Mutating a minibinder against a class I SAM-dependent methyltransferase

A proline, set in a loop among glutamates and beside a group of strands, marks the binding site on this class I SAM-dependent methyltransferase from Actinomycetes. The binder was a helical protein of 71 residues. Every structure and every effect on binding described here was computed, and none was measured.

Target sequence: MSVTDQASREPQASSESKDSKEYVFDPTWDQETERLRANEAIWDPGTIERLERLGVAPGWHALEVGAGSGSIAGWLGERVGPTGRVLAADLETGRLEALRAPHVEVARIDIRTEELPAESFDLVHSRMVVQHLEDRPAAVANMVRALKPGGWLFLEDTDSLPLFRSATSEDFLQDVRAAGYGLMRRSGHEPRGGHFDLEAMLATELEEVSAEGRAVMVRGGSFQARHYQLWLEFMKPRIVAEGEVSAERVDEALAEMGDPAHHWLTQVLISSFGRKPR

Starting binder: MDKDLEILKKKMDPEDFKELMEVIEEYQEKKNNGTLTEEDEKEFYKFMEKMAKKYPKQRIILKYIRFILMR

In silico complex, binder last:
């Protein structure tokens, strides 16, 4: 093991830079970490509540797909304990390395193409990953094959329709929402993404298939609001290049997201559950 | 793990799979009889990583087998 090898490796390569109108805001490592942690602050309480309802217990083997900055994988590690096992998987694993323990392993896994251990997990969980996949049925089938008989698949993905709904005004932030989600749609994002997890599960051998949705109220200026500010900052160059919303309007929207006088709904997070037959 | 070993048997070069099974069985025997050393663990880790590199399509299976077998 060499300190030089670790120090010379950048955990994430910068996006390609292009001369064309099509370029990507390339957040720093710290900005992306902040965005991920703000998202965890929004959703973790509800995800943990649902994991507890599923009965996650000492000795379980769990796979967290798209572990991000690792809050759920960490919680799973604590819950399953030293007699259990957690595999935390992501395409980018640098933020997960601190989670490594005798019973918690971190691996770079592309769920689209890589074969998972068969019949190995009591739980496979993924949050805000599957909605981005071109072939959701294939990814779901891959995850179902990884479940032990009697194991649970738990997927969480969004419906973005109610995002930014607010008592402030009927049109609160709806222009930047439309601009940002327009760009995301052209990149393959489905705004109703969470609805299709349920349908994908119903098409498998899974039993006890069910789903429920939740939204959270965000106050302007909160840490949770940082998720949306960083998202909009990331999207700003492309939004402005498309010409639908000016740079000045985007800056105004960022300030509105920072103002504690405002409250708004998140996307709905749809939690879908299915159990592999015994 | 049995299902994974069936997959590896079908996908790996037969001589590599034979070696894999010998290495796993030796590791488990030493663990079970209390003779496992730190050097044994280092060598097992290196071997499993070598196999994961050689069989990239089965690398996750190989890494997970290592993970569940090591303390």
């Amino acid at each position: 093991m060499s300190v030089t090898d670790q120090a010379s490796r950048e955990p994430q390569a910068s996006s390609e830079s292009k001369d064309s109108k099509e370029y990507v805001f390339d957040p720093t490592w710290d900005q992306e970490t902040e965005r991920l942690r703000a998202n965890e602050a929004i959703w973790d309480p509800g995800t943990i509540e649902r994991l507890e309802r599923l009965g996650v217990a000492p000795g379980w083997h769990a796979l967290e797909v798209g572990a991000g900055s690792g809050s759920i994988a960490g919680w799973l590690g604590e819950r399953v304990g030293p007699t259990g096992r957690v595999l935390a998987a992501d395409l980018e694993t640098g933020r997960l390395e601190a989670l490594r323990a005798p019973h918690v392993e971190v691996a770079r896994i592309d769920i689209r193409t890589e074969e998972l251990p068969a019949e190995s997990f009591d739980l496979v969980h993924s949050r805000m990953v599957v909605q981005h996949l071109e072939d959701r049925p294939a990814a779901v089938a891959n995850m179902v094959r990884a479940l032990k008989p009697g194991g649970w698949l738990f997927l969480e993905d969004t419906d973005s329709l109610p995002l930014f709904r607010s008592a402030t005004s009927e049109d609160f932030l709806q222009d930047v929402r439309a601009a940002g989600y327009g760009l995301m749609r052209r990149s393959g994002h489905e705004p109703r993404g969470g609805h299709f997890d349920l349908e994908a599960m119903l098409a498998t051998e899974l039993e006890e298939v069910s789903a429920e949705g939740r939204a959270v109220m965000v106050r302007g200026g909160s840490f949770q609001a940082r998720h949306y500010q960083l998202w909009l900052e990331f999207m700003k160059p492309r939004i402005v290049a498309e010409g639908e919303v000016s740079a000045e309007r985007v800056d105004e929207a960022l300030a509105e997201m920072g103002d504690p006088a405002h409250h708004w709904l998140t996307q709905v997070l749809i939690s879908s559950f299915g159990r592999k037959p015994r | 793990m049995d299902k994974d070993l069936e997959i590896l048997k079908k996908k790996m070069d037969p001589e590599d799979f034979k070696e894999l099974m010998e290495v796993i069985e030796e590791y488990q025997e030493k663990k079970n009889n209390g003779t496992l050393t730190e050097e044994d663990e280092k060598e097992f880790y290196k071997f499993m990583e070598k196999m994961a590199k050689k069989y990239p399509k089965q690398r996750i299976i190989l890494k997970y087998i290592r993970f569940i077998l090591m303390r």

In the starting model, the binder's Asp4, Ile60 and Tyr64 gathered around that proline, the target's Pro117. Binder helix 1 also touched target Ala118 and Glu119. Helix 4 supplied the other contacts, including a patch of packing around Phe67 and salt bridges from Arg59 and Arg66 to target Glu114 and Glu105, respectively. Each variant was made from the best design so far and compared with it.

When Q58F + I68R was introduced, predicted binding weakened greatly. The binder's loop residue Gln58 had grazed target Glu115, whereas phenylalanine found no steady contact. Ile68 in helix 4 had brushed target His61 and Arg85, and arginine brushed only Arg85. Binder Phe67 also lost its packing on target Val86. Placing one arginine near another may have been unfavorable, but the two mutations were not separated. Neither was kept.

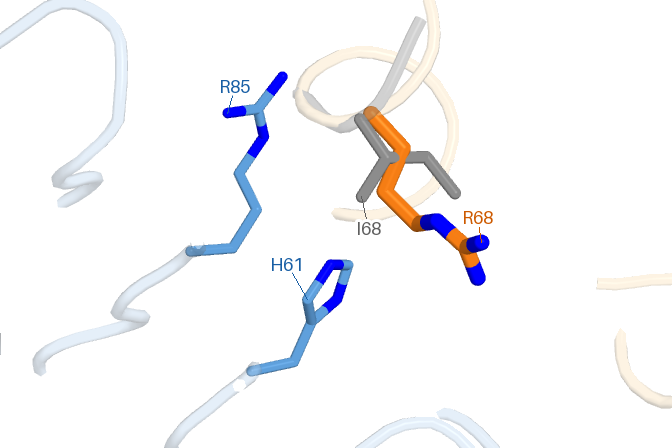
I68R near target His61 and Arg85, with the old side chain in gray, the new one in orange and target residues in blue. The close-ups each come from a single predicted structure, whose polar contacts are dashed; only those that persist from model to model count as bonds in the text.

Computed against the starting design, D4N was strongly positive for binding. Asparagine in helix 1 preserved the aspartate's packing on target Pro117 and its hydrogen bond to the Ala118 backbone, and added a hydrogen bond to Ser120. Binder Ile68 also settled against target Arg85. An amide can donate hydrogen bonds as well as accept them, and it brings no negative charge to this acidic loop, which probably explains the gain. This variant became the best design so far.

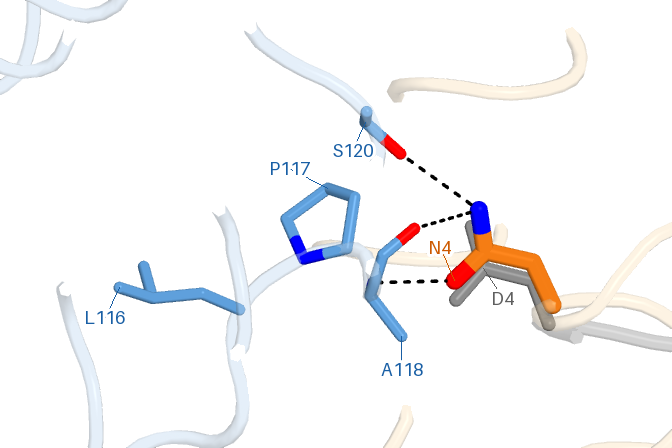
D4N beside target Leu116, Pro117, Ala118 and Ser120.

Applied to this binder, I60M was predicted to be detrimental. Ile60 in helix 4 had packed on target Ile109, Glu114 and Pro117. Methionine retained Ile109 but traded the two loop residues for Leu87 and Ala107, while binder Lys57 gained a backbone hydrogen bond with target Glu115. The compact, branched isoleucine apparently fitted between strand and loop better than a long, flexible chain, and it stayed.

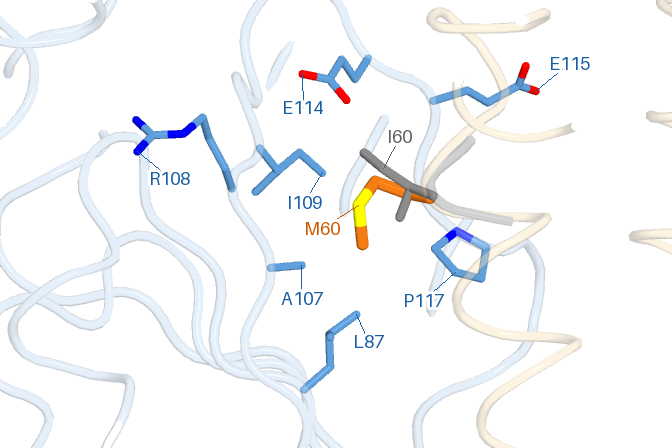
I60M among target Leu87, Ala107, Arg108, Ile109, Glu114, Glu115 and Pro117.

With M51Q, the modelled interface was likely about as good as that of the best design so far. Neither side chain at this helix 3 position made steady contact with the target, consistent with the lack of effect. The mutation was not carried forward.

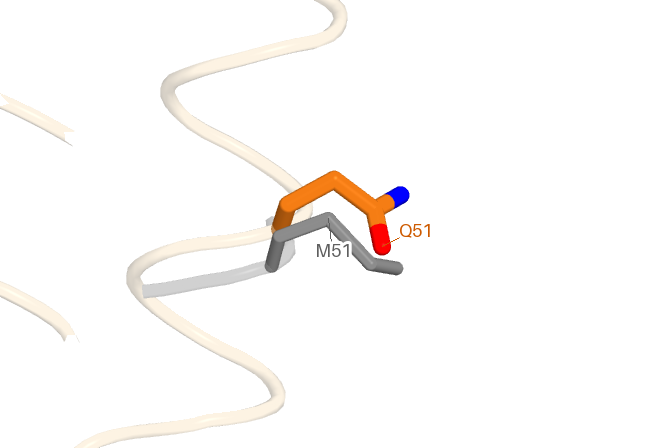
M51Q, with no target residue close enough to be drawn.

Introducing Y64L + R71K sharply weakened predicted binding. Tyr64 in helix 4 had hydrogen-bonded to target His61 and packed on Pro117, Ser120 and Phe121. Leucine, shorter and without a hydroxyl, reached only Pro117 and Phe121. At the binder's end, Arg71 had rested on target Pro102, whereas lysine lay against the like-charged Arg85. Binder Ile61 also shifted from target Glu115 to Pro117. Either mutation could have contributed, and both were dropped.

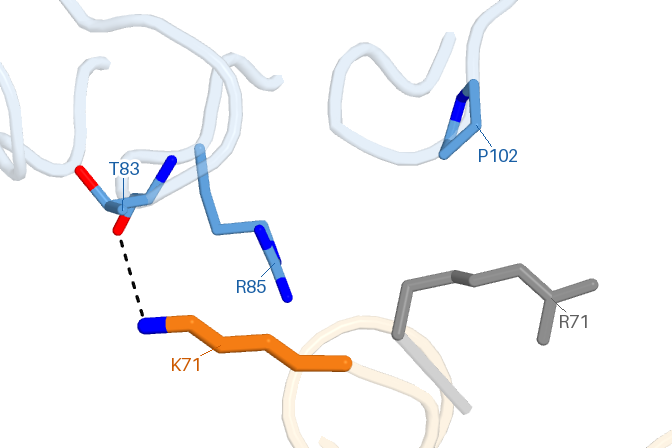
R71K near target Thr83, Arg85 and Pro102.

The computed effect of Y64P + F67Y was strongly negative. The binder could no longer be placed with confidence, so no new contacts could be assigned. Proline lacks a backbone amide hydrogen and may have distorted helix 4, besides removing the tyrosine that had reached target His61, but this pair did not isolate its effect. The best design so far was unchanged.

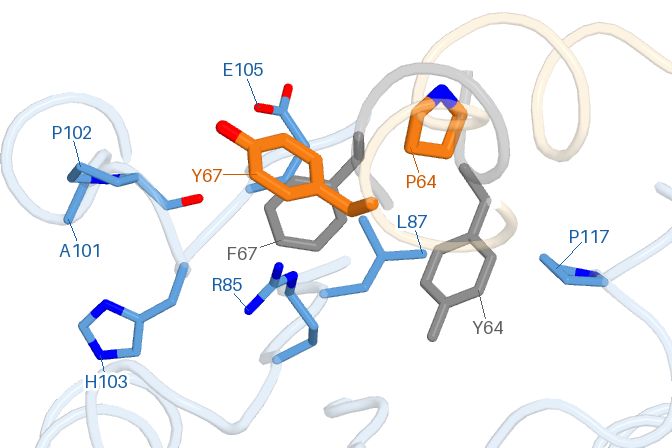
Y64P + F67Y laid onto the earlier design's pose, near target Arg85, Leu87, Ala101, Pro102, His103, Glu105 and Pro117.

F67H was predicted to be highly detrimental to binding. The binder's Phe67 had packed on target Arg85, Val86, His103, Val104 and Glu105, and histidine kept all of these but Val86. Although several of those residues are charged, their carbon atoms can offer a nonpolar surface, which a smaller, more polar ring probably covered less well. Phenylalanine was retained.

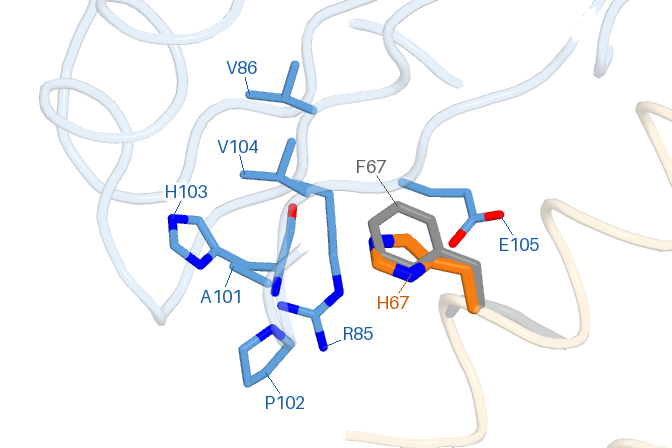
F67H among target Arg85, Val86, Ala101, Pro102, His103, Val104 and Glu105.

With F67Y alone, the modelled interface was likely far worse than that of the best design so far. Tyrosine still packed on target Arg85 and Glu105, but hydrogen bonds to the backbones of Val86, His103 and Val104 replaced the packing on those residues. A buried hydroxyl must shed water and find room, and the new bonds apparently did not repay that cost. This mutation, too, was set aside.

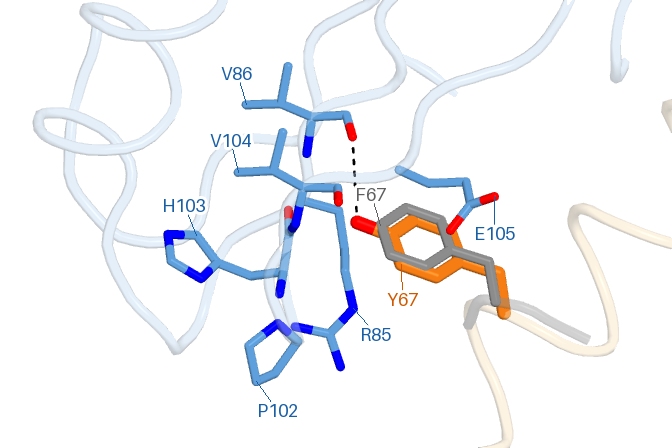
F67Y among target Arg85, Val86, Pro102, His103, Val104 and Glu105.

When I68L was introduced, predicted binding stayed about the same. Leucine packed on target Arg85 as isoleucine had, and binder Tyr64 picked up a contact with target Leu87. Either aliphatic shape seemed to suit this position, and isoleucine remained.

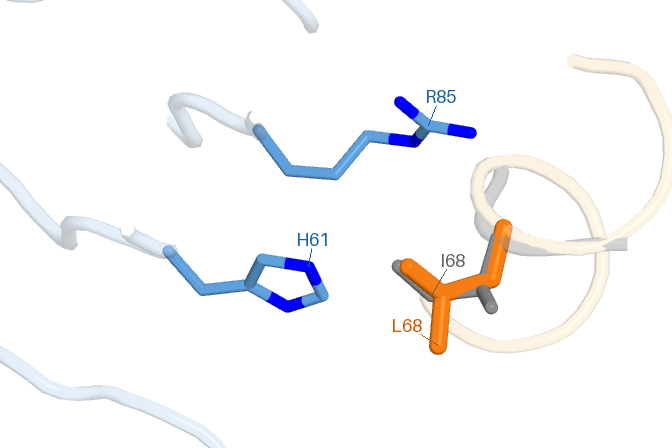
I68L beside target His61 and Arg85.

Computed against the best design so far, I61W was strongly negative for binding. Ile61 in helix 4 had packed on target Glu115, and tryptophan touched both Glu115 and Pro117. These contacts did not explain the loss, although the bulky ring may have been hard to accommodate against the loop. It was not kept.

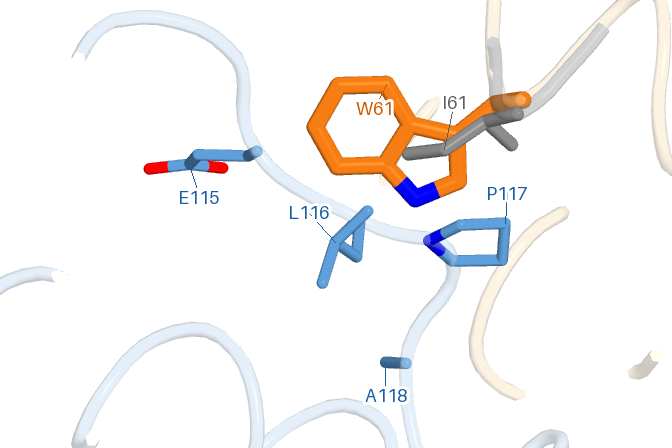
I61W against target Glu115, Leu116, Pro117 and Ala118.

Applied together, K3L + Y64V were predicted to be detrimental. Lys3 in helix 1 had packed on target Ala118 and formed a salt bridge with Glu119; leucine touched both but could not pair charges. Valine at binder position 64 held only Pro117, giving up His61, Ser120 and Phe121. Meanwhile, binder Ile61 gained target Pro117, and Ile68 moved from target Arg85 to His61. Both mutations removed a polar interaction, so the loss could not be assigned to either, and neither was adopted.

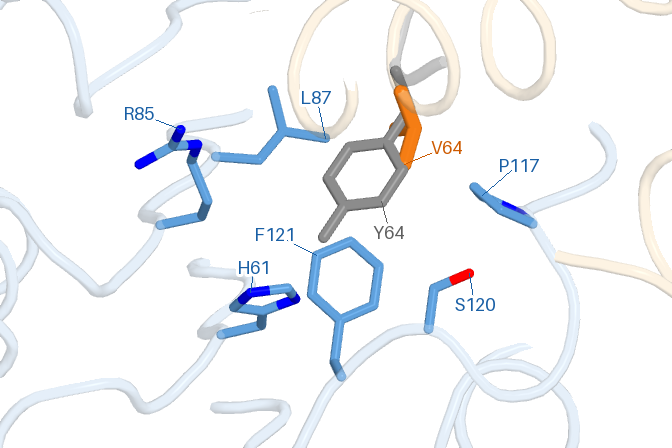
Y64V near target His61, Arg85, Leu87, Pro117, Ser120 and Phe121.

The modelled interface of F67A + R71Y was likely far worse than that of the best design so far. Alanine surrendered all the packing of the phenyl ring, leaving a hydrogen bond from its backbone to target Arg85. Tyrosine at position 71 rested on target Pro102 as arginine had, and binder Tyr64 gained packing on target Arg85 and a hydrogen bond to the Ser120 backbone. Removing the ring was a plausible cause, given the single mutations at position 67, but it was not tested alone. The pair was discarded.

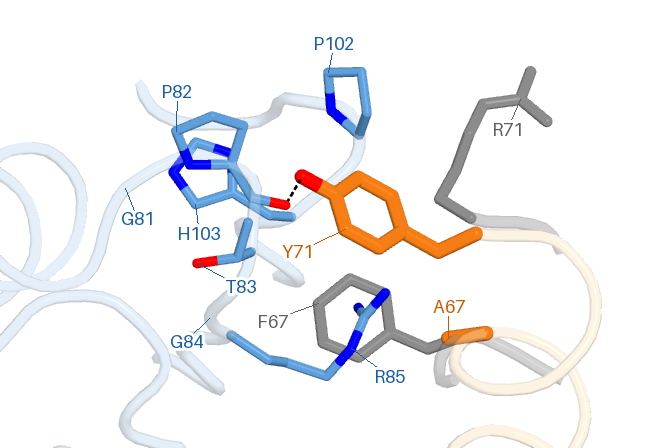
F67A + R71Y near target Gly81, Pro82, Thr83, Gly84, Arg85, Pro102 and His103.

When N4E + R59K was introduced, predicted binding fell steeply, and the model gave no reliable placement for the binder. Asn4 had hydrogen-bonded to target Ala118 and Ser120, while Arg59 had combined its Glu114 salt bridge with a hydrogen bond to the Arg108 backbone. Glutamate returned a negative charge to the acidic loop, and lysine may have been less able than arginine to hold two partners. These explanations remained conjectures, and neither mutation was kept.

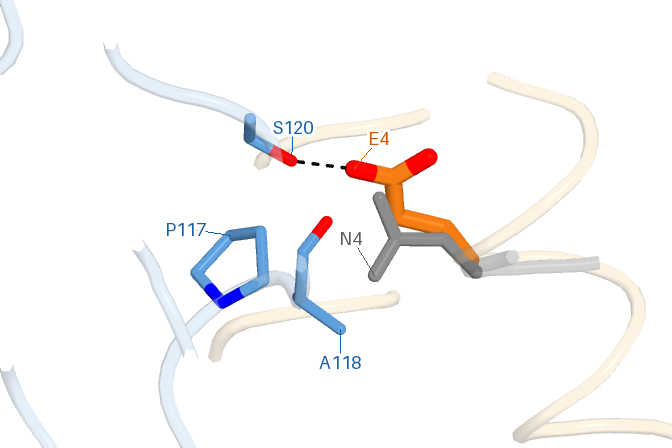
N4E near target Pro117, Ala118 and Ser120.

The computed effect of L36A + Q58H was positive for binding. Binder loop position 36 made no steady target contact with either side chain. At position 58, histidine formed a hydrogen bond with target Glu115, which glutamine had only grazed. That bond was a plausible source of the gain, though an indirect effect of Ala36 could not be excluded. Both mutations were carried forward.

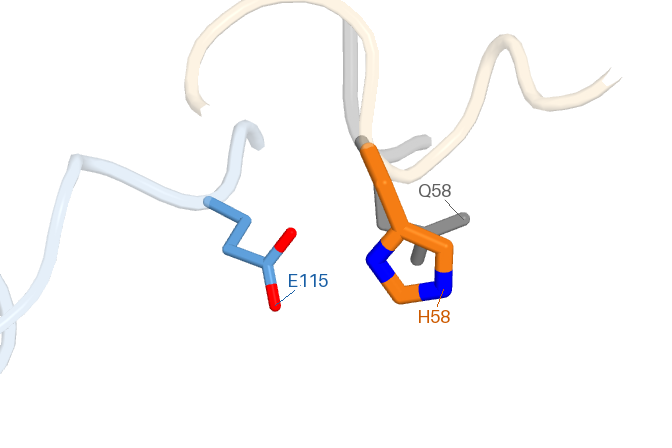
Q58H beside target Glu115.

The best design overall therefore carried D4N + L36A + Q58H. It was predicted to bind far better than the starting design, with a confidently modelled interface.

Final binder: MDKNLEILKKKMDPEDFKELMEVIEEYQEKKNNGTATEEDEKEFYKFMEKMAKKYPKHRIILKYIRFILMR

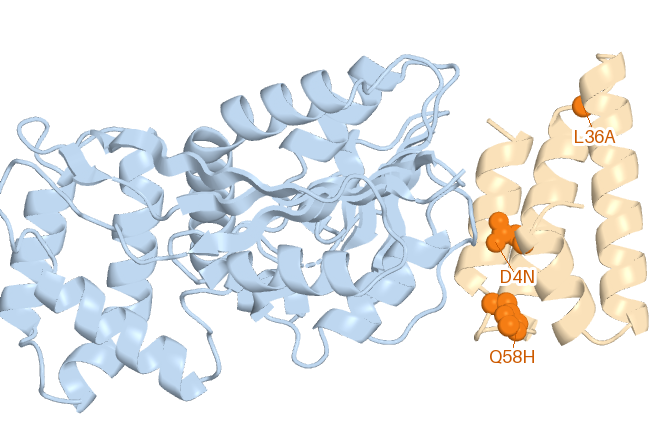
The whole final complex, with the target in pale blue, the binder in pale orange and the side chains that differ from the start as orange spheres.

For this target, the predictions favored an interface carried by binder helix 4 and supported by helix 1. The clearest preferences were phenylalanine at position 67, against target Arg85, Val86 and His103 through Glu105, and a neutral amide at position 4, bonded to target Ala118 and Ser120. Isoleucine suited positions 60 and 61, and either isoleucine or leucine served at 68. Evidence from paired mutations also supported Tyr64 reaching target His61, Arg59 holding target Arg108 and Glu114, and a hydrogen-bond donor such as histidine at 58 facing target Glu115. The predictions argued against an acid at 4, methionine at 60, tryptophan at 61, a polar ring at 67 and, less directly, smaller side chains at 64 or 67.